Changing a minibinder against a PPC domain-containing protein

The target is a PPC domain-containing protein from a Marinimicrobia bacterium.

Target sequence: MKPKQIESLISIGKMNYKINGTTVLLSLEPNELINKTIQSIFVKEKLNFGWISGLGAVKNIELGYYDLESKTYIKKIFKDDYELLSFSGNVTFVKGDYFIHSHVVISDRKFNCFGGHLFDATISAAGEFKITLKNTKIMRKFSNEIGLNLWCDIK

Starting binder sequence: SEEDEEPLDYGEAYMNLQRFRNYVKNYGDELDLEDWQKILKGAEKILRNFRAGIKEKGKITPEDRRLIREIKELIEYLKRQVREAKEKEAAS

Here is the predicted structure of the unmutated complex.
């Protein structure tokens, strides 16, 4: 039976990260959401662009595969505990809002691997992330041809 | 300042709101009355501490007002869950 982790939840706290120059080191605790927490850091620190890598232990992972023909995501929720083997993502802007774009690889207890576009995931034990910052804004614009918000005008 | 009060800025309040929403989504069916009461008290603390943070910075933004509304919506939902849990215990 998994612990409810309620005492960790109700201990209202601050985000656990450190910025040194152009590097952010982020430590996520149980029940924190990866993408939403990264977004909160960018809002708080008024950051522009970041490239993200990370690893940890996750649960309730929503993955997608973008079907170019239908221009929709095939989605799947992985509810059990998984290893987060690889997280690769970046933070950009869509119409003035931060947008977290990330792909992951997760593995189950039998070491089968699954991967895809990440909508978000819950940290089950720990998550450790590095964000490499750059003081430039990269915007995304919707592409009617592709059906996604794509990087535009990299200068 | 009061012992329970630790001001939260917008990003911190937003993150705690999402943690509470995510927890309830994941564990809601497993919670008893005591659990719901603890969560409600925690959500009320988020609101108090966020308001303290707004007072400390000296201005309120439209985004702050939206976040207050979202936290209040969570609190009202949690109050309903506490009521339902009390009724369930009284019926058993």
């Amino acid at each position: 039976m998994k612990p409810k982790q309620i005492e960790s939840l109700i201990s209202i706290g601050k985000m656990n990260y450190k910025i040194n120059g152009t590097t952010v080191l982020l430590s996520l605790e149980p029940n924190e959401l990866i993408n939403k927490t990264i977004q909160s850091i960018f809002v708080k620190e008024k950051l522009n662009f970041g490239w993200i890598s990370g690893l940890g232990a996750v649960k309730n992972i929503e993955l997608g595969y973008y079907d170019l023909e239908s221009k929709t995501y095939i989605k799947k929720i992985f509810k059990d505990d998984y290893e987060l083997l690889s997280f690769s993502g970046n933070v950009t802007f869509v119409k003035g809002d931060y947008f977290i774009h990330s792909h992951v690889v997760i593995s189950d207890r039998k070491f089968n691997c699954f991967g895809g576009h990440l909508f978000d995931a819950t940290i089950s034990a720990a998550g450790e992330f590095k964000i490499t910052l750059k003081n430039t804004k990269i915007m995304r614009k919707f592409s009617n041809e592709i059906g996604l918000n794509l990087w535009c005008d990299i200068k | 300042s009061e012992e329970d009060e630790e001001p939260l800025d917008y990003g911190e309040a937003y993150m705690n709101l999402q943690r509470f929403r995510n927890y309830v989504k994941n564990y809601g069916d497993e919670l008893d009355l005591e659990d719901w009461q603890k969560i409600l008290k925690g959500a009320e603390k988020i609101l108090r501490n966020f308001r303290a943070g707004i007072k400390e910075k000296g201005k309120i933004t439209p985004e702050d007002r939206r976040l207050i509304r979202e936290i209040k919506e969570l609190i009202e939902y949690l109050k309903r869950q506490v009521r339902e849990a009390k009724e369930k215990e009284a019926a058993s």

All structures and binding outcomes here are computational predictions, and none has been measured.

Trial 1. The binder changes are Leu31 to Ser, Gly42 to Glu and Lys45 to Thr. Leu31 has no lasting target contact, while Gly42 grazes the target's Ile12 and Lys45 rests against it. Predicted binding is much weaker, so the starting design remains the current lead. No reliable bound arrangement emerges. Glu42 may crowd a hydrophobic spot with a charge, and Thr45 may be too short to cover it.

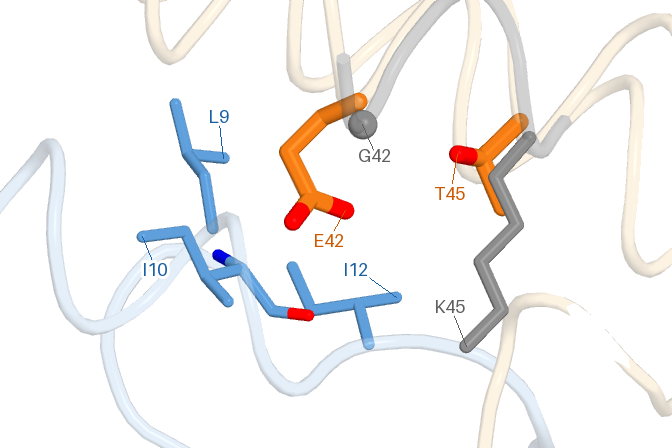
Gly42 to Glu and Lys45 to Thr near target Leu9, Ile10 and Ile12, with old side chains gray, new ones orange and target residues blue. Throughout, dashed lines are the polar contacts of just the one model drawn; some don't hold up in repeat predictions, and the text doesn't count them.

Trial 2. Binder Glu12 goes to Tyr, Asn16 to Met and Tyr23 to Asn. Glu12 forms salt bridges with target Lys14 and Lys44, and Asn16 hydrogen-bonds to the target's Gly13 backbone. Tyr23 bonds to the backbone of target Lys4 and lies against Ile6, Leu9 and Asn31. The calculation strongly disfavors the set, which is dropped. The binder cannot be placed with confidence, plausibly because it gives up a charge, a polar group and a large ring together.

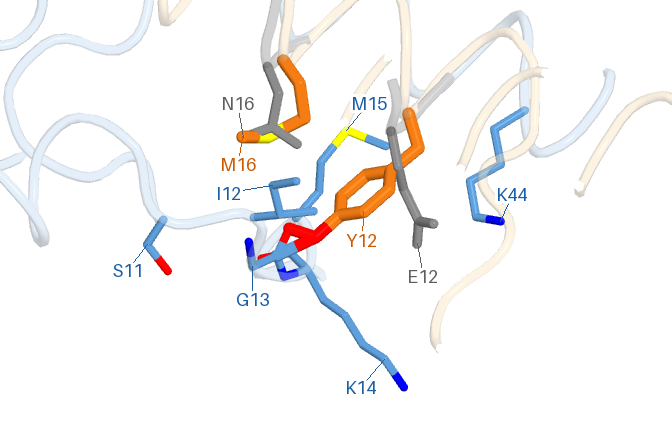
Glu12 to Tyr and Asn16 to Met beside target Gly13, Lys14 and Lys44.

Trial 3. The changes are Arg19 to Lys and Phe20 to Leu. Arg19 hydrogen-bonds to the backbone of target Ser8 and Leu9 and touches Glu32, while Phe20 covers target Leu9, Ile10 and Ile12. Predicted binding is weaker, and the current lead stands. Lys19 bonds to target Ser11 and Asn31 instead, and Leu20 reaches only Ile10. The smaller Leu probably leaves this hydrophobic patch underfilled, although its effect is not separated from that of Lys19.

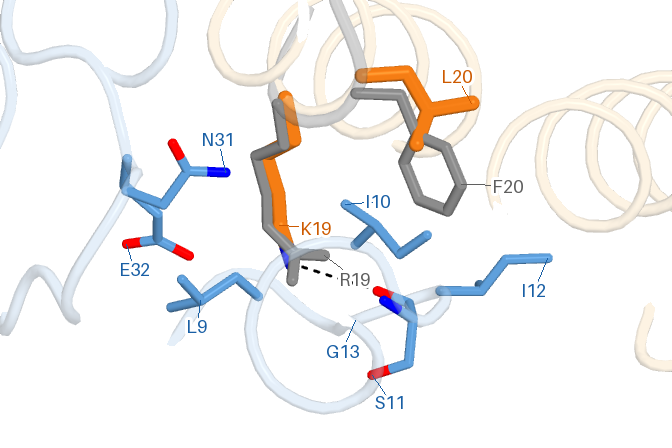
Arg19 to Lys and Phe20 to Leu with target Leu9, Ile10, Ser11, Ile12 and Glu32.

Trial 4. Binder Leu8 goes to Tyr, Met15 to Leu and Lys45 to Arg. Leu8 brushes target residues 12 to 14, Met15 meets the target's own Met15, and Lys45 lies on target Ile12. The variant is disfavored by the calculation and set aside. Tyr8 makes no lasting contact, and Leu15 adds target Thr37. Arg45 bonds to the target's Ile10 backbone, but both it and binder Ile46 are now off Ile12, a loss of hydrophobic cover that may outweigh the gains.

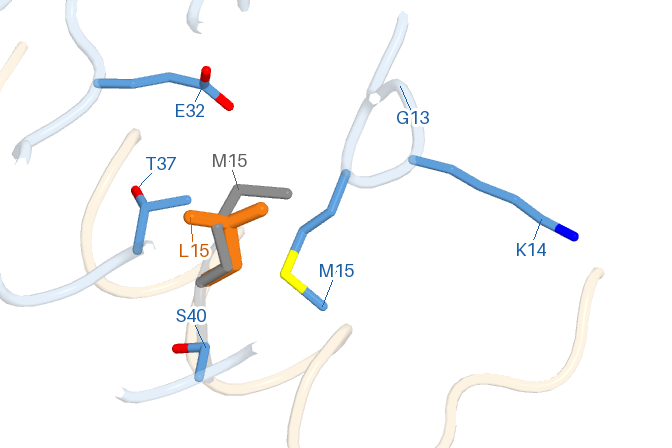
Met15 to Leu in the binder, near target Met15, Thr37 and Ser40.

Trial 5. The changes are Glu12 to Asn and Tyr23 to His, at the residue paired with two target lysines and the ring lying on target Ile6 and Leu9. Predicted binding is far weaker, and neither is kept. The model finds no dependable complex. Asn is polar but cannot form a salt bridge, and His is smaller and less hydrophobic than Tyr, so either could be responsible.

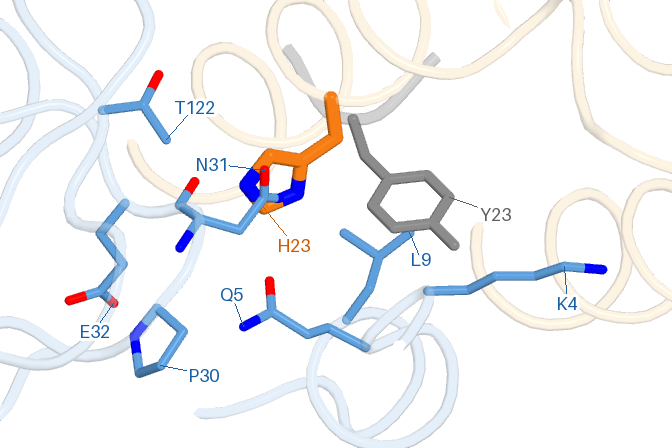
Tyr23 to His, overlaid on the earlier design's pose, with target Lys4, Leu9 and Asn31.

Trial 6. Binder Glu12 goes to Leu and Asp35 to Tyr. Glu12 pairs with target Lys14 and Lys44, and Asp35, on the second helix, touches target Ile6. This pair is strongly disfavored by the calculation and discarded. Its position on the target is uncertain. Tyr23 is intact this time, which raises suspicion of the lost charge at 12, though Tyr35 also removes an acid and adds bulk.

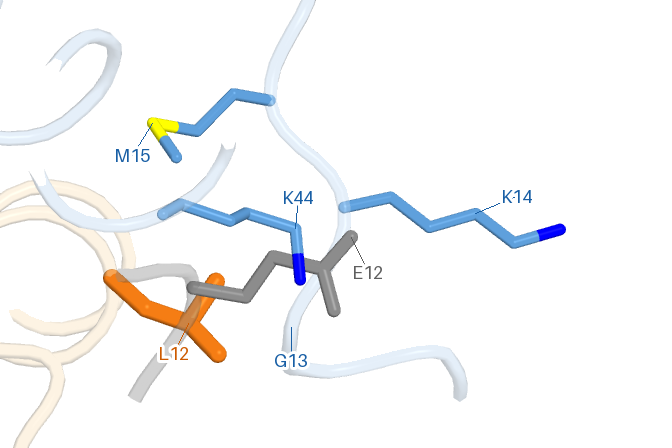
Glu12 to Leu beside target Lys14, Met15 and Lys44.

Trial 7. The changes are Asn22 to Glu and Lys38 to Arg. Asn22 touches target Leu33 and hydrogen-bonds to Thr122, while Lys38 lies across target Ile6 and Ile10 and pairs with Glu7. Predicted binding is much weaker, leaving the current lead unchanged. No trustworthy binding mode appears. Since Arg retains the positive charge, the likelier problem may be the longer, charged Glu in the place of a small neutral amide.

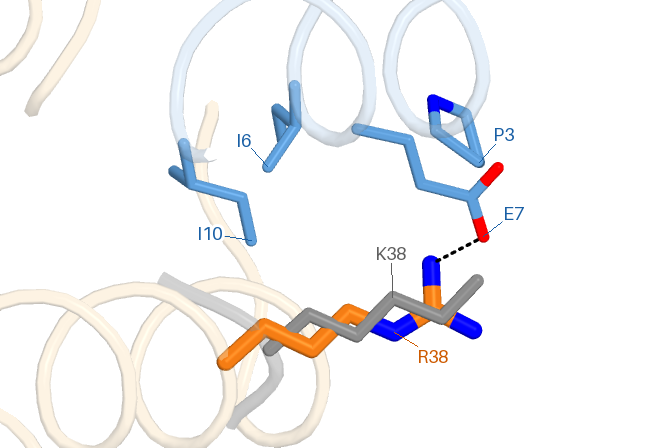
Lys38 to Arg near target Ile6, Glu7 and Ile10.

Trial 8. Binder Glu12 goes to Val, Asp35 to Trp and Lys45 to Trp. The old residues contact, respectively, the target's Lys14 and Lys44, its Ile6 and its Ile12. The calculation strongly disfavors the combination, and it is not carried forward. The binder has no well-defined placement. Large rings might seem suited to isoleucines, but they may not fit here, and the acid at 12 is missing again.

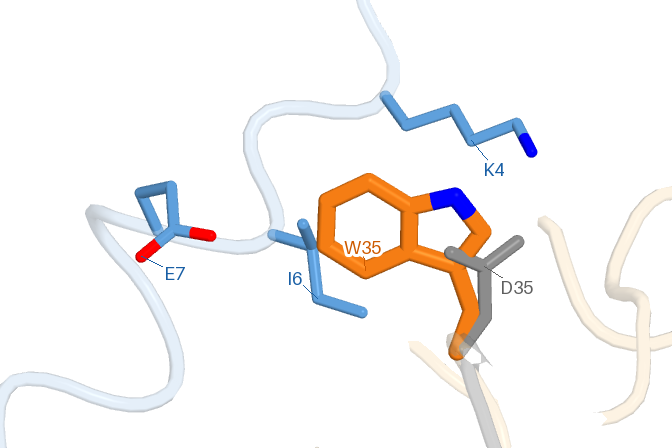
Asp35 to Trp, overlaid on the earlier design's pose, with target Lys4, Ile6 and Glu7.

Trial 9. The changes are Tyr14 to Phe and Asn26 to Phe. Tyr14 only skims target Lys36, Gln39 and Ser40, and Asn26 hydrogen-bonds to target Asn60. Predicted binding is much stronger, and this variant becomes the current lead. Phe14 settles against target Lys36, while Phe26 lies on Asn60 and reaches Ile77. Binder Glu6 also gains a salt bridge with target Lys14. Burying more nonpolar surface probably repays the lost hydrogen bond, but the two rings share the credit.

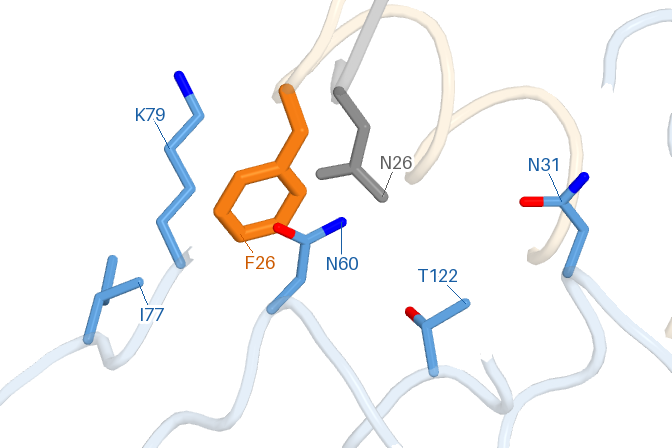
Asn26 to Phe with target Asn60, Ile77 and Lys79.

Trial 10. Binder Leu8 goes to Ile, Arg19 to Glu and Tyr23 to Trp. Leu8 grazes target Ile12 and Gly13. Arg19 bonds to the backbone of target Ser8 and Leu9 and touches Asn31 and Glu32, and Tyr23 bonds to the target's Lys4 backbone. Predicted binding is far weaker than for the current lead, which stays. No convincing complex forms in the model. Glu19 may be repelled by target Glu32, and Trp23 lacks the tyrosine hydroxyl.

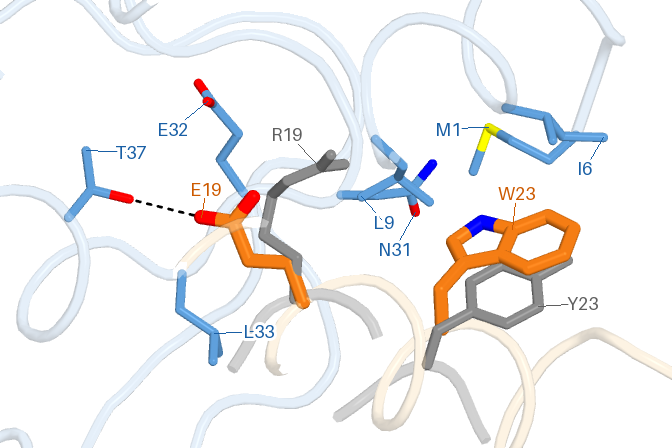
Arg19 to Glu and Tyr23 to Trp with target Ile6, Leu9, Asn31 and Glu32.

Trial 11. The changes are Lys38 to Met and Asn49 to Lys. In the current lead, Lys38 pairs with target Glu7 and touches Ile10, and Asn49 scarcely reaches target Ile12. Predicted binding is about the same, so the changes are not adopted. Met38 covers target Ile6 and Ile10, and Lys49 rests on Ile12. The salt bridge appears dispensable, perhaps because nonpolar contact makes up for it.

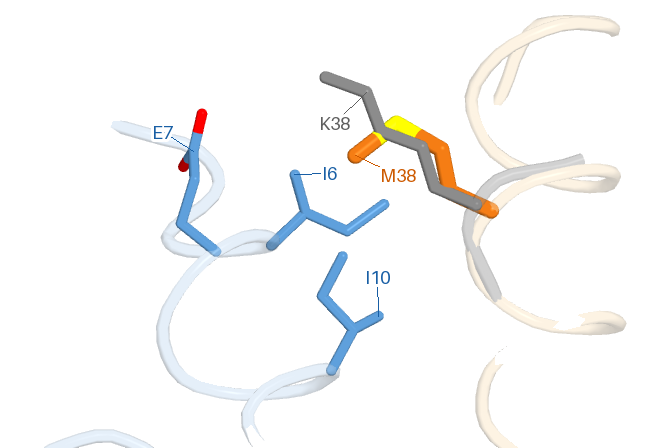
Lys38 to Met near target Ile6, Glu7 and Ile10.

Trial 12. Binder Glu12 goes to Asp, Asn16 to His and Arg19 to Leu. Here Glu12 touches target Lys14 and pairs with Lys44, Asn16 bonds to the target's Gly13 backbone, and Arg19 to that of Ser8 and Leu9. The calculation shows no clear preference, and the current lead holds. Asp12 keeps the salt bridge and adds a bond to the target's Met15 backbone. His16 keeps its bond and adds target Ile12, while Leu19 lies on target Asn31, Glu32 and Leu33. Arg19's hydrogen bonds thus seem replaceable, at least in this company.

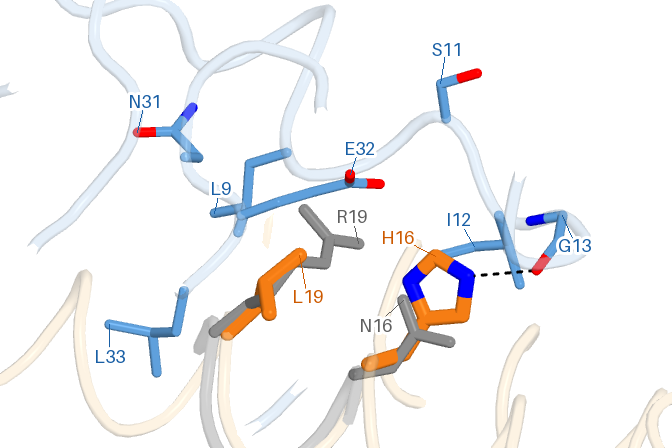
Arg19 to Leu and Asn16 to His with target Ile12, Gly13, Asn31, Glu32 and Leu33.

Trial 13. The changes are Asn22 to Leu and Tyr23 to Arg. Asn22 bonds to target Thr122, and Tyr23 sits among target Lys4, Ile6, Leu9 and Asn31. Both are dropped, because the calculation strongly disfavors the pair. It yields no reliable bound structure. Leu cannot make the side-chain hydrogen bond, and Arg brings a positive charge to a partly hydrophobic site beside a lysine, so either may do harm.

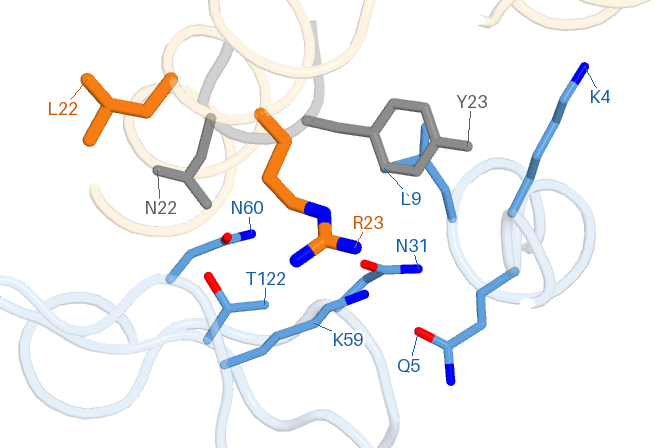
Tyr23 to Arg and Asn22 to Leu, overlaid on the earlier design's pose, with target Lys4, Leu9, Asn31 and Thr122.

Trial 14. Binder Met15 goes to Tyr and Asn16 to His. Met15 touches the target's Met15 and Thr37, and Asn16 bonds to its Gly13 backbone. Predicted binding is essentially unchanged, and the current lead is retained. Tyr15 keeps both contacts and hydrogen-bonds to target Glu32, while His16 keeps its bond and adds Ile12. Binder Arg19 loses touch with target Asn31. The contacts do not explain why these additions bring no gain.

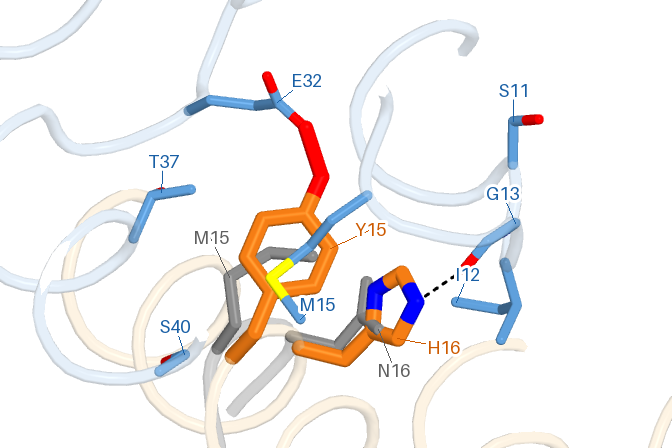
Met15 to Tyr and Asn16 to His in the binder, with target Ile12, Gly13, Met15, Glu32 and Thr37.

Trial 15. The changes are Glu12 to Leu and Gln18 to Thr. Glu12 pairs with target Lys44, and Gln18 leans on target Lys36. Predicted binding is much weaker, so neither is kept. The binder's placement is again uncertain. Thr18 may contribute, but five different combinations lacking an acid at 12 have now fared this way, whereas Asp is tolerated, which suggests that the charge matters.

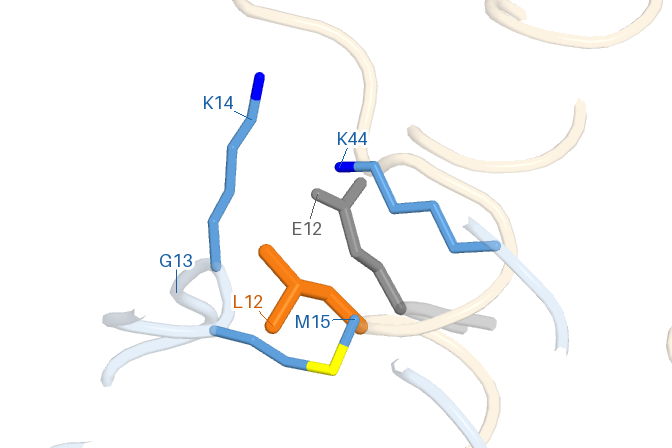
Glu12 to Leu, overlaid on the earlier design's pose, with target Lys14 and Lys44.

Trial 16. Binder Leu8 goes to Ile and Arg19 to Glu. Leu8 only brushes the target, whereas Arg19 contacts its Ser8, Leu9, Asn31 and Glu32. The pair is strongly disfavored by the calculation and left behind. No credible complex appears even with Tyr23 intact, so trial 10 cannot be blamed on Trp23 alone. Because neutral Leu19 is tolerated, repulsion between Glu19 and target Glu32 is a better explanation than lost hydrogen bonds, though Ile8 is not excluded.

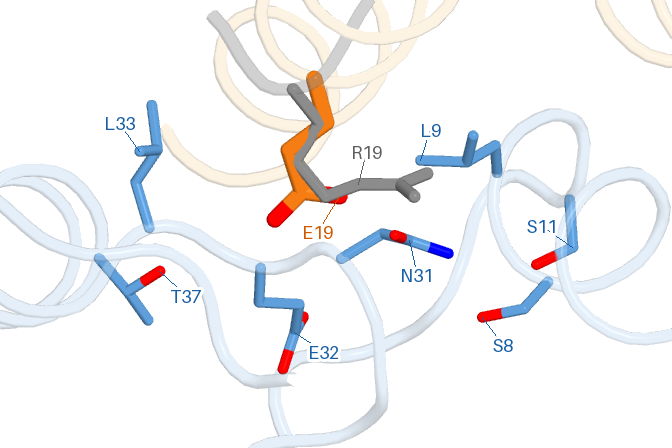
Arg19 to Glu with target Ser8, Leu9, Asn31 and Glu32.

Trial 17. The changes are Gly11 to Ala, Met15 to Val and Pro62 to Ala. The Gly11 backbone bonds to target Ser40, Met15 touches the target's Met15 and Thr37, and Pro62, in the third helix, has no lasting target contact. Predicted binding is stronger, making this the current lead. Ala11 rests against target Ser40 and Lys44, Val15 only grazes the target, and Ala62 stays out of contact. The contacts explain little of the gain. Ala generally suits helices better than Gly or Pro, so a steadier binder is one possibility.

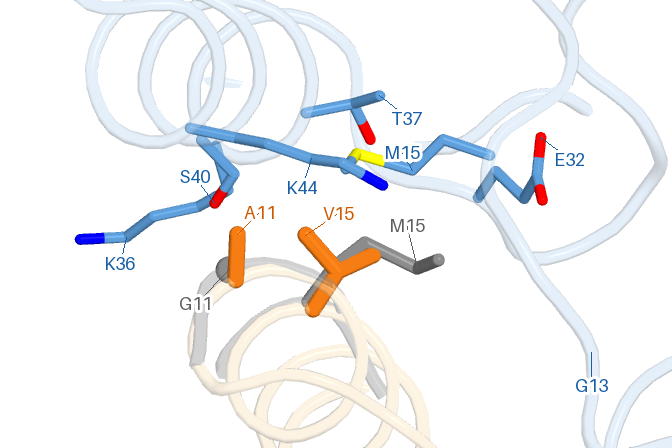
Met15 to Val and Gly11 to Ala in the binder, with target Met15, Thr37, Ser40 and Lys44.

Trial 18. Binder Glu12 goes to Asp, Lys38 to Leu and Asn49 to Met. Glu12 pairs with target Lys44, Lys38 spans target Ile6 and Ile10 and pairs with Glu7, and Asn49 grazes target Ile12. The set is favored by the calculation and becomes the current lead. Asp12 keeps its salt bridge and adds a bond to the target's Met15 backbone. Leu38 covers both isoleucines without the salt bridge, and Met49 and binder Asn16 now rest on target Ile12. Better nonpolar cover probably helps, but similar changes in trials 11 and 12 give no predicted gain, so no single one can be credited.

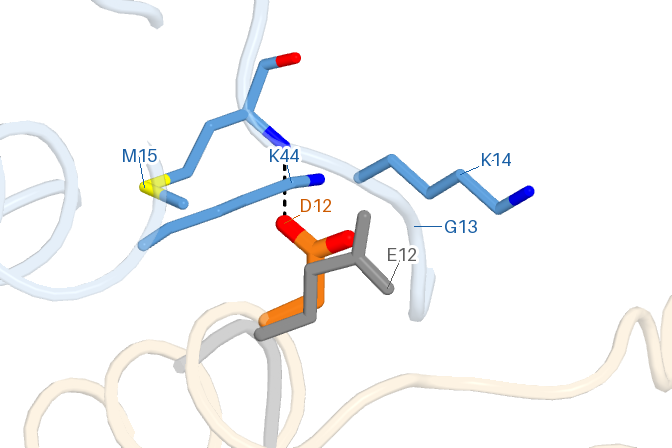
Glu12 to Asp beside target Lys14, Met15 and Lys44.

The best design overall is that of trial 18, which combines the changes of trials 9, 17 and 18. Its interface is modelled with confidence, and its predicted binding is much stronger than the starting design's.

Final binder sequence: SEEDEEPLDYADAFVNLQRFRNYVKFYGDELDLEDWQLILKGAEKILRMFRAGIKEKGKITAEDRRLIREIKELIEYLKRQVREAKEKEAAS

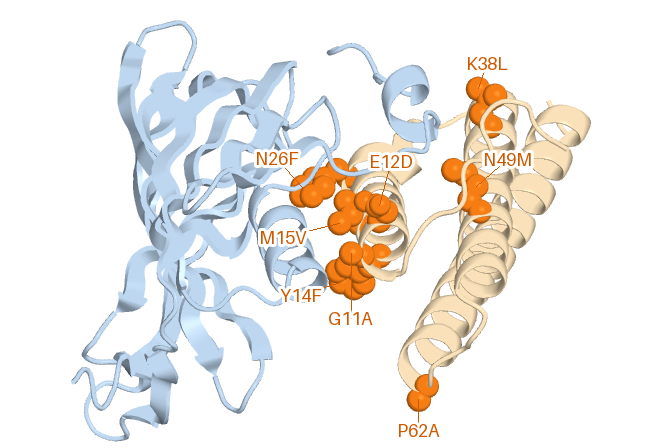
The whole final complex, with the target pale blue, the binder pale orange and side chains that differ from the start as orange spheres.

The predictions favor nonpolar cover for the target's Ile6, Leu9, Ile10 and Ile12. Binder Phe20 and Tyr23 supply it from the first helix, and Leu38, Ile39, Lys45, Ile46 and Met49 from the second. Phe26 extends the interface to target Ile77 and arrives with Phe14 in the largest predicted gain. Around this core, the calculation favors an acid at binder position 12 facing target Lys44, Asn or His at 16 to bond to the target's Gly13 backbone, and Asn22 to bond to target Thr122. Position 19 accepts Arg or Leu, and small Ala11 and Val15 suit the stretch near target Lys44 and Met15.

The predictions argue against removing the acid at binder position 12, placing one at 19 near target Glu32, shrinking Phe20, replacing Asn22 or Tyr23, or putting large rings at 35. Every trial combines several changes, so these preferences are inferences, best supported where they recur, as at position 12.